Residue changes in a minibinder against a LysR family transcriptional regulator

The target was a LysR family transcriptional regulator.

Target sequence: MNQSADLHNEALLSAYNAAFSDLGLRFRWTQDTLDFFDGVSNEPARITAYIERFHSHLLSAYDAAFLVQLIFDRKNQLYREPMAR

Starting binder sequence: SEEEEEVEEALEVARRIARMLMRRMSRRRARRGGRKARRRLRRYLRRHGLGTPEVEEEIEEMEAAEEAQ

All structures and binding outcomes here came from computation, not experiment.

The first variant carried p.Ala37Val in the binder's second helix and underperformed the starting design in silico. Valine added a branched, nonpolar side chain, but neither binder could be placed reliably on the target, so no contact explained the result. The starting design remained the incumbent.

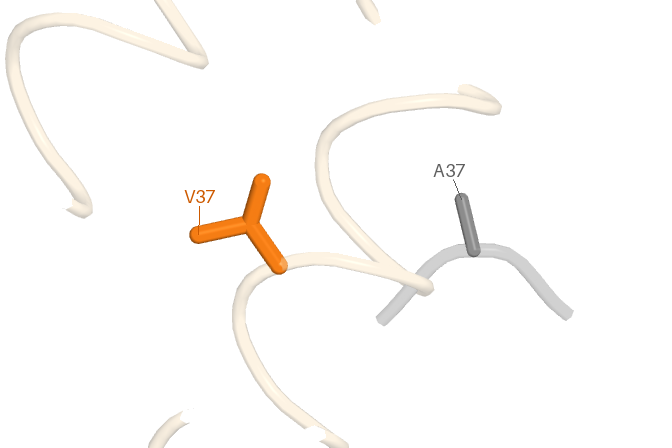
Binder change p.Ala37Val, with the old side chain in gray and the new in orange; target residues, blue in close-ups, were too distant to draw. The close-ups each come from a single predicted structure, whose polar contacts are dashed; some don't hold up in repeat predictions, and the text doesn't count them.

With p.Leu21Phe and p.Arg24Phe in the first helix, predicted affinity fell. The pair added aromatic surface and removed a positive charge, yet the binding mode stayed uncertain.

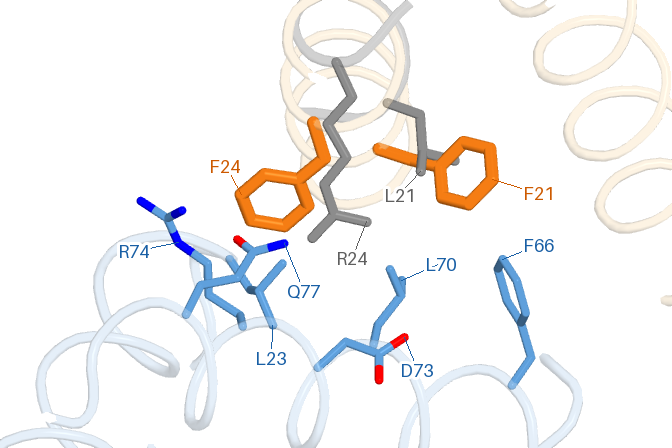
Changes p.Leu21Phe and p.Arg24Phe with target Leu23, Phe66, Leu70, Asp73, Arg74 and Gln77.

Next came p.Arg16Val, also in the first helix, and predicted affinity decreased. Valine suits helices less well than arginine and cannot donate side-chain hydrogen bonds, although without a dependable complex neither could be established as the cause.

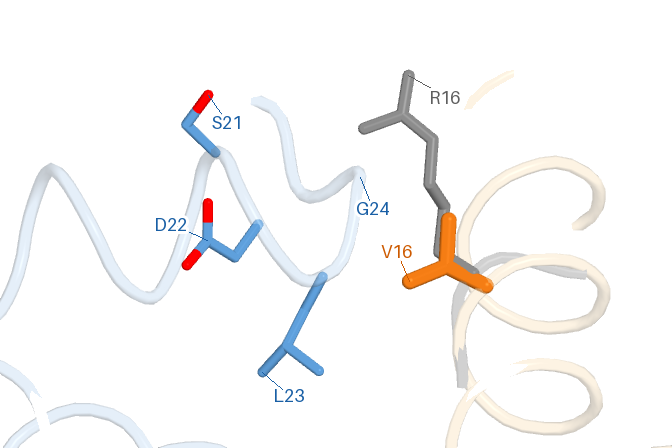
Change p.Arg16Val with target Ser21, Asp22, Leu23 and Gly24.

The second-helix change p.His48Leu underperformed in silico. Exchanging a polar ring for an aliphatic side chain left the binder's position on the target unresolved.

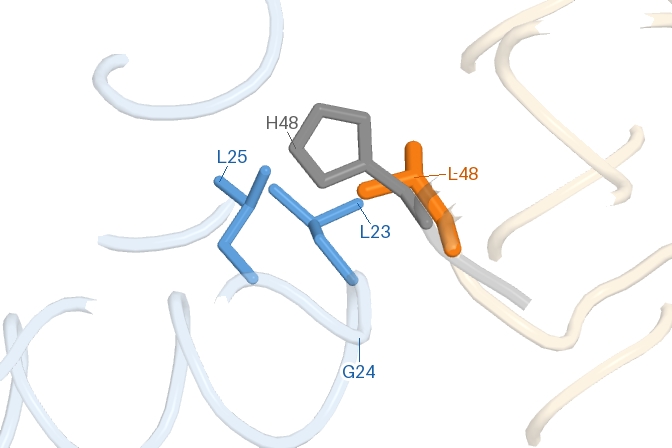
Change p.His48Leu with target Leu23, Gly24 and Leu25, the old binder overlaid on the new pose.

When p.Val13Leu and p.Arg16Gln in the first helix were combined with p.Leu50Val in a loop, predicted affinity fell. No trustworthy interface emerged, and the effects could not be separated.

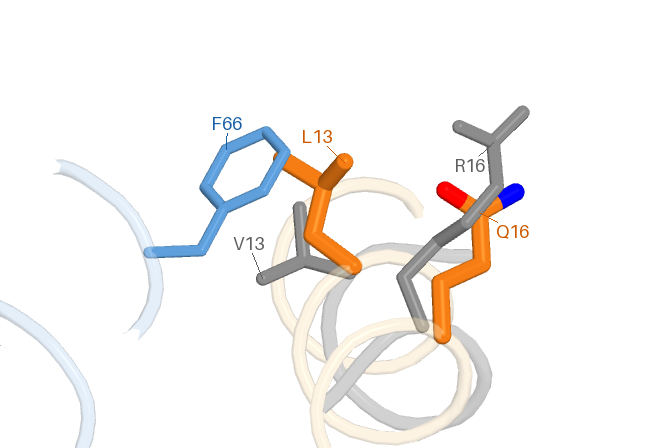
Changes p.Val13Leu and p.Arg16Gln with target Phe66, the old binder overlaid on the new pose.

Predicted affinity decreased with the loop change p.Leu50Pro. Proline restricts the backbone and lacks an amide hydrogen, but the complex was too uncertain to show whether that mattered.

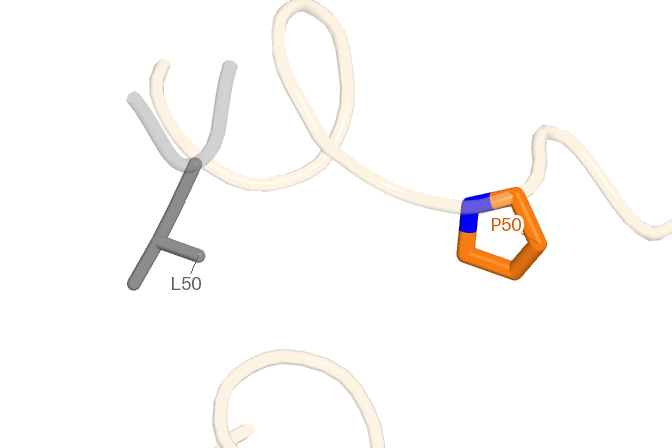
Change p.Leu50Pro, the old binder overlaid on the new pose, with no target residue near enough to draw.

A variant pairing p.Ala14Leu with p.Ile17Phe underperformed in silico. Larger hydrophobic groups on neighbouring turns of the first helix did not settle the binder into a defined site.

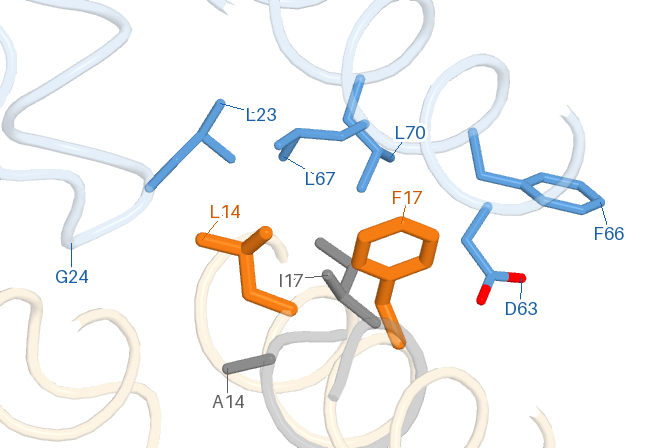
Changes p.Ala14Leu and p.Ile17Phe with target Leu23, Gly24, Asp63, Phe66, Leu67 and Leu70, the old binder overlaid on the new pose.

For p.Arg16Met with p.Leu50Tyr, predicted affinity fell. The first helix lost a charge and the loop gained an aromatic ring, again without credible contacts to interpret. The starting design was still the incumbent.

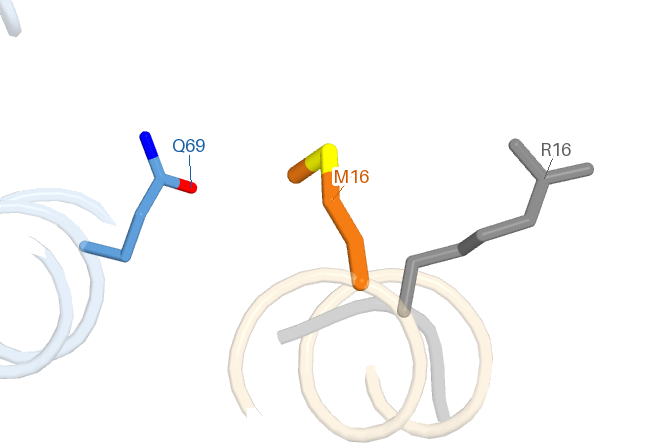
Change p.Arg16Met with target Gln69, the old binder overlaid on the new pose.

With p.Arg24Gln, late in the first helix, predicted affinity rose. The binder now took a well-defined position, although its Gln24 only grazed target Gln77, too little to explain the gain. Removing a positive charge near target Arg74 may have eased repulsion. However, phenylalanine had also removed that charge and had fared worse in company with p.Leu21Phe, so either glutamine's polarity or that companion change may have mattered. This variant became the incumbent.

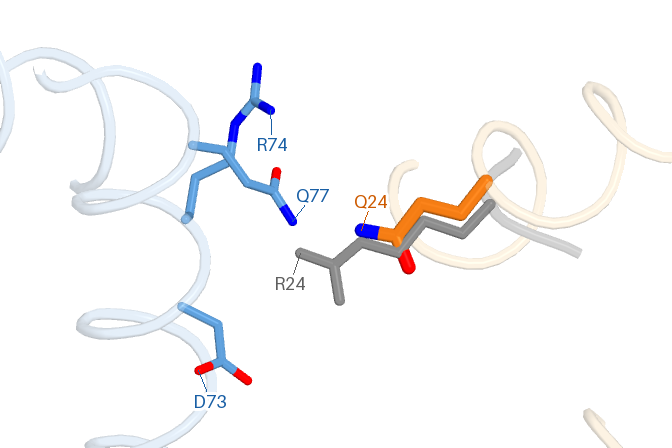
Change p.Arg24Gln with target Asp73, Arg74 and Gln77.

The next variant added p.Glu6Gln, p.Ala10Leu and p.Met22Phe, all in the first helix, and the modelled interface improved greatly. Binder Ala10 had offered only a backbone hydrogen bond to target Tyr62. Leu10 kept that bond and also nestled against target Leu58, Ala61 and Tyr62, a largely nonpolar patch suited to a longer aliphatic side chain. Binder Gln6 rested on target His57 just as the glutamate had, and neither residue at binder position 22 made lasting contact. Leucine therefore seemed the likeliest contributor, though it was not tested alone. All three changes were carried forward.

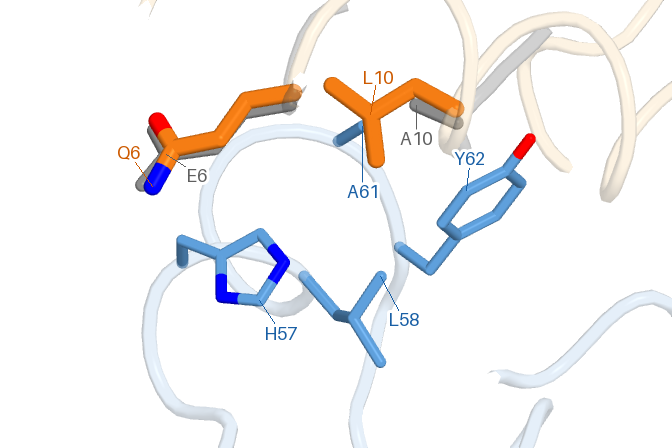
Changes p.Ala10Leu and p.Glu6Gln with target His57, Leu58, Ala61 and Tyr62.

Combining p.Ala14Met with p.Met20Glu made predicted affinity fall sharply. In the incumbent, binder Ala14 formed a backbone hydrogen bond to target Tyr62, and binder Met20 lay against target Leu23, Leu70 and Arg74. The variant could no longer be placed with confidence. Glutamate might have paired with the arginine, but burying its charge beside the leucines was probably costly. Methionine at position 14 may also have crowded the tyrosine. Neither change was kept.

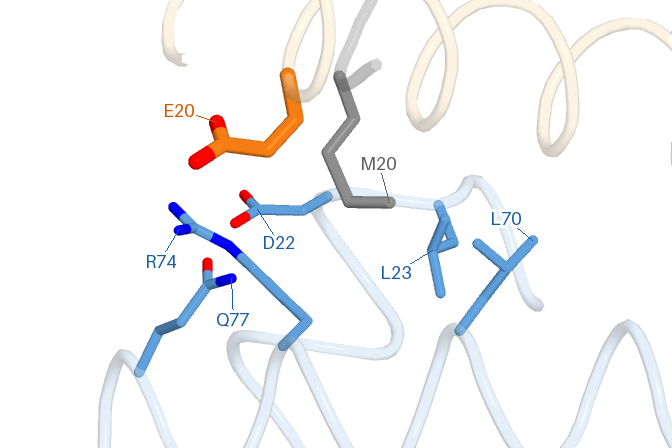
Change p.Met20Glu with target Asp22, Leu23, Leu70, Arg74 and Gln77, the variant overlaid on the incumbent's pose.

The change p.Ala37Val was tried again, now on the current incumbent, and underperformed it in silico. Neither alanine nor valine engaged the target consistently. Elsewhere, target Gly24 traded its contact with binder Arg16 for one with binder Val13, a small rearrangement that did not clearly explain the loss. The incumbent stood.

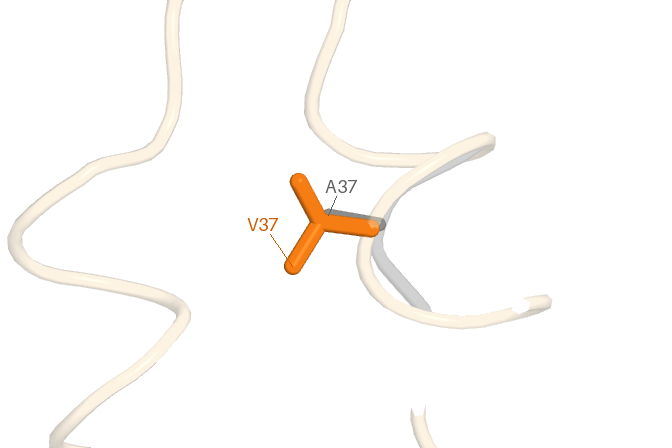
Change p.Ala37Val, with no target residue within drawing distance.

With p.Leu10Ala and p.Leu21Pro, the modelled interface deteriorated severely. Binder Ala10 retained the backbone hydrogen bond to target Tyr62 but gave up the packing against Leu58, Ala61 and Tyr62. Binder Leu21 had brushed target Leu70, whereas proline made no stable contact and may have distorted the first helix.

The binder also shifted. Its Glu9 and Arg16 gained hydrogen bonds to the backbones of target Arg26 and Asp22, respectively, and its Phe22 reached target Leu70. Meanwhile binder Tyr44 and His48 left target Phe66, and binder Leu50 left target Tyr62. The new contacts apparently did not make up for the lost packing. The blame could not be divided between the changes, and both were dropped.

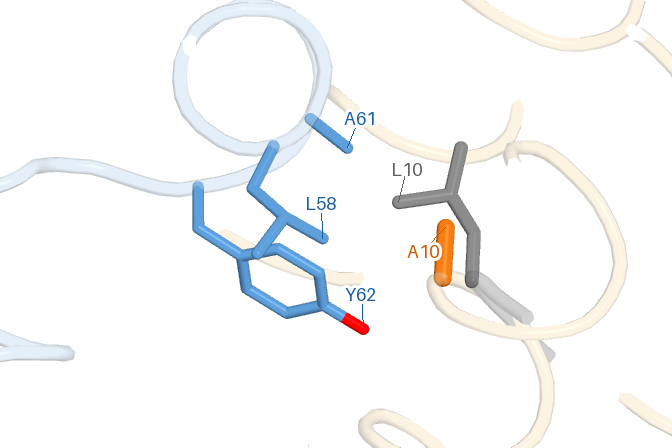
Change p.Leu10Ala with target Leu58, Ala61 and Tyr62.

For p.Glu9Trp together with p.His48Leu, predicted affinity decreased steeply. Binder Glu9 had lain against target Arg26 and His57 and hydrogen-bonded to the histidine, while binder His48 had leaned on target Phe66. The variant had no reliable binding mode. An acid plausibly suited that basic, polar patch better than a bulky indole, but p.His48Leu had already fared poorly alone in the starting design and may have shared responsibility. The incumbent was retained.

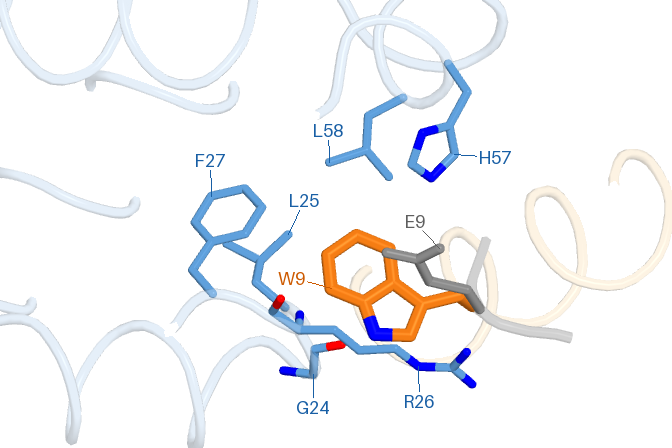
Change p.Glu9Trp with target Gly24, Leu25, Arg26, Phe27, His57 and Leu58, the variant overlaid on the incumbent's pose.

A second-helix variant carrying p.Gly33Ile and p.Ala37Val outperformed the incumbent in silico by a wide margin. Neither old residue had held a contact with the target. Now binder Ile33 packed against target Phe66, and binder Val37 against target Tyr62 and Phe66, covering aromatic rings with branched hydrocarbon. Binder Glu5 also gained a backbone hydrogen bond to target Arg26, and binder Leu10 exchanged target Leu58 for His57. Binder Val13 took over from Arg16 against target Gly24, and binder Tyr44 left target Phe66.

Because p.Ala37Val alone had lowered predicted affinity on this same incumbent, adding p.Gly33Ile made the difference. Isoleucine may have both steadied the helix, which glycine tends to loosen, and drawn it toward the target so that valine could reach. Whether isoleucine would have sufficed alone was not tested. Both changes entered the incumbent.

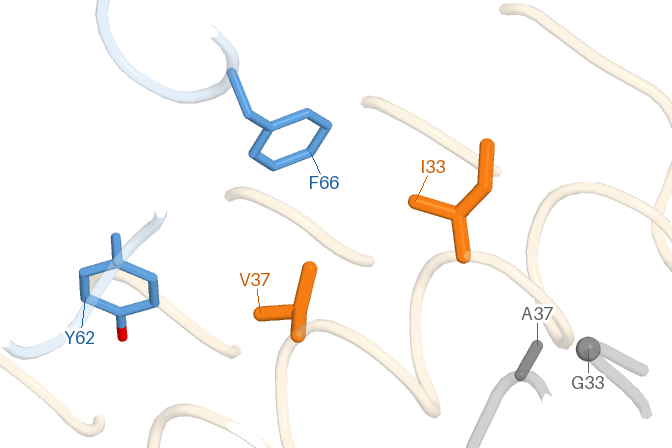
Changes p.Gly33Ile and p.Ala37Val with target Tyr62 and Phe66, the old binder overlaid on the new pose.

One helical turn further along, p.Leu41Phe made predicted affinity fall. Binder Leu41 had only skimmed target Ala61 and Tyr62. Phenylalanine sat more fully against Ala61, while binder Leu10 moved from target His57 back to Leu58. The larger ring may have nudged the neighbouring packing out of its preferred fit, though the contacts gave no firm explanation. Leucine was kept.

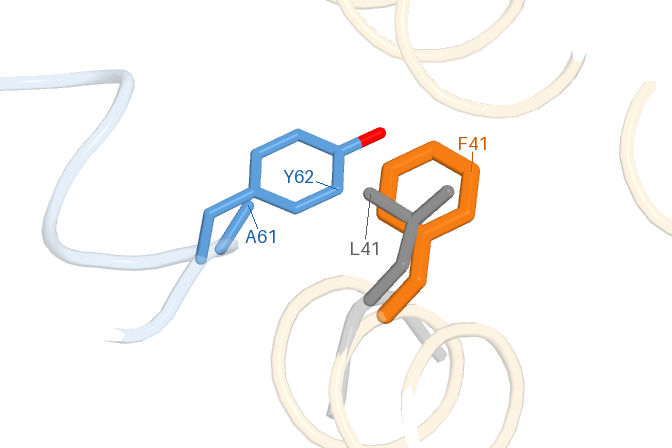
Change p.Leu41Phe with target Ala61 and Tyr62.

With p.Glu12Trp, p.Ala14Lys and p.Ile17Val in the first helix, the modelled interface deteriorated. Binder Trp12 rested on target Gly24, which the glutamate had scarcely reached, and binder Lys14 preserved the backbone hydrogen bond to target Tyr62. Binder Ile17 had spanned target Tyr62, Phe66 and Leu70, but the shorter valine lost the tyrosine. Also lost were the backbone hydrogen bond from binder Glu5 to target Arg26 and the bond from binder Arg16 to the backbone of target Ser21. Thinner packing and fewer polar links plausibly outweighed the tryptophan contact, though no single change was isolated. None was carried forward.

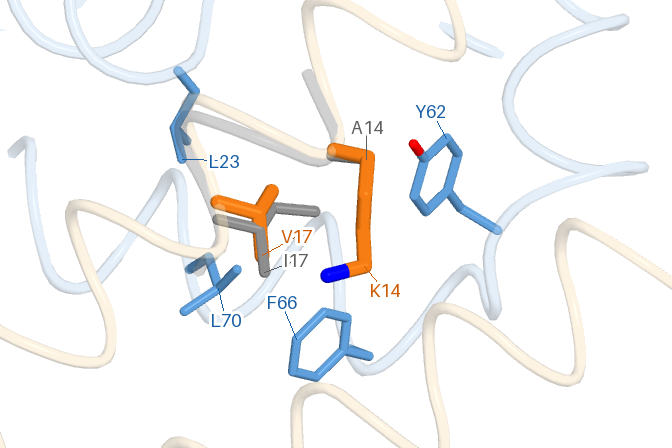
Changes p.Ile17Val and p.Ala14Lys with target Leu23, Tyr62, Phe66 and Leu70.

The best design overall carried p.Glu6Gln, p.Ala10Leu, p.Met22Phe, p.Arg24Gln, p.Gly33Ile and p.Ala37Val. It far outperformed the starting design in silico, and its interface was predicted with confidence.

Final binder sequence: SEEEEQVEELLEVARRIARMLFRQMSRRRARRIGRKVRRRLRRYLRRHGLGTPEVEEEIEEMEAAEEAQ

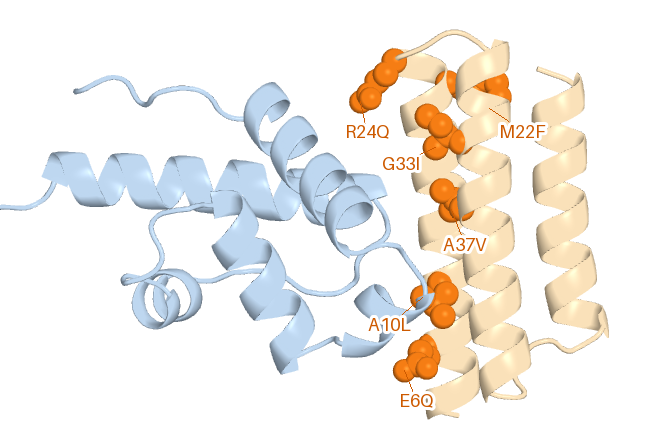
The whole final complex, with the target in pale blue, the binder in pale orange and side chains that differ from the start as orange spheres.

For this target, the predictions favored aliphatic side chains from both binder helices gathered around target Tyr62 and Phe66. On the first helix, binder Leu10 met target His57, Ala61 and Tyr62, binder Val13 met target Gly24, Leu25 and Tyr62, and binder Ile17 bridged target Tyr62, Phe66 and Leu70. Binder Met20 extended this face to target Leu23 and Arg74, while the backbones of binder Leu10 and the small Ala14 hydrogen-bonded to target Tyr62. On the second helix, binder Ile33 and Val37 covered the aromatic patch, with valine favored only alongside the isoleucine.

Around that core, the models favored polar side chains. Binder Gln6 and Glu9 engaged target His57, and binder Glu5 and Glu9 engaged target Arg26. Long hydrogen-bond donors reached the target's backbone, binder Arg16 at Ser21 and Asp22 and binder Arg40 at Leu59, and binder Tyr44 covered target Ser60 and Ala61. Neutral glutamine was preferred to arginine at binder position 24.

The predictions disfavored phenylalanine at binder position 41. With less certainty, because the changes came in combinations, they also argued against shortening positions 10 or 17, enlarging position 14, or placing tryptophan at 9, an acid at 20 or proline at 21. Added hydrophobic bulk often lowered predicted affinity, and the large predicted gains came when new aliphatic groups met the target's nonpolar surface around Ala61, Tyr62 and Phe66.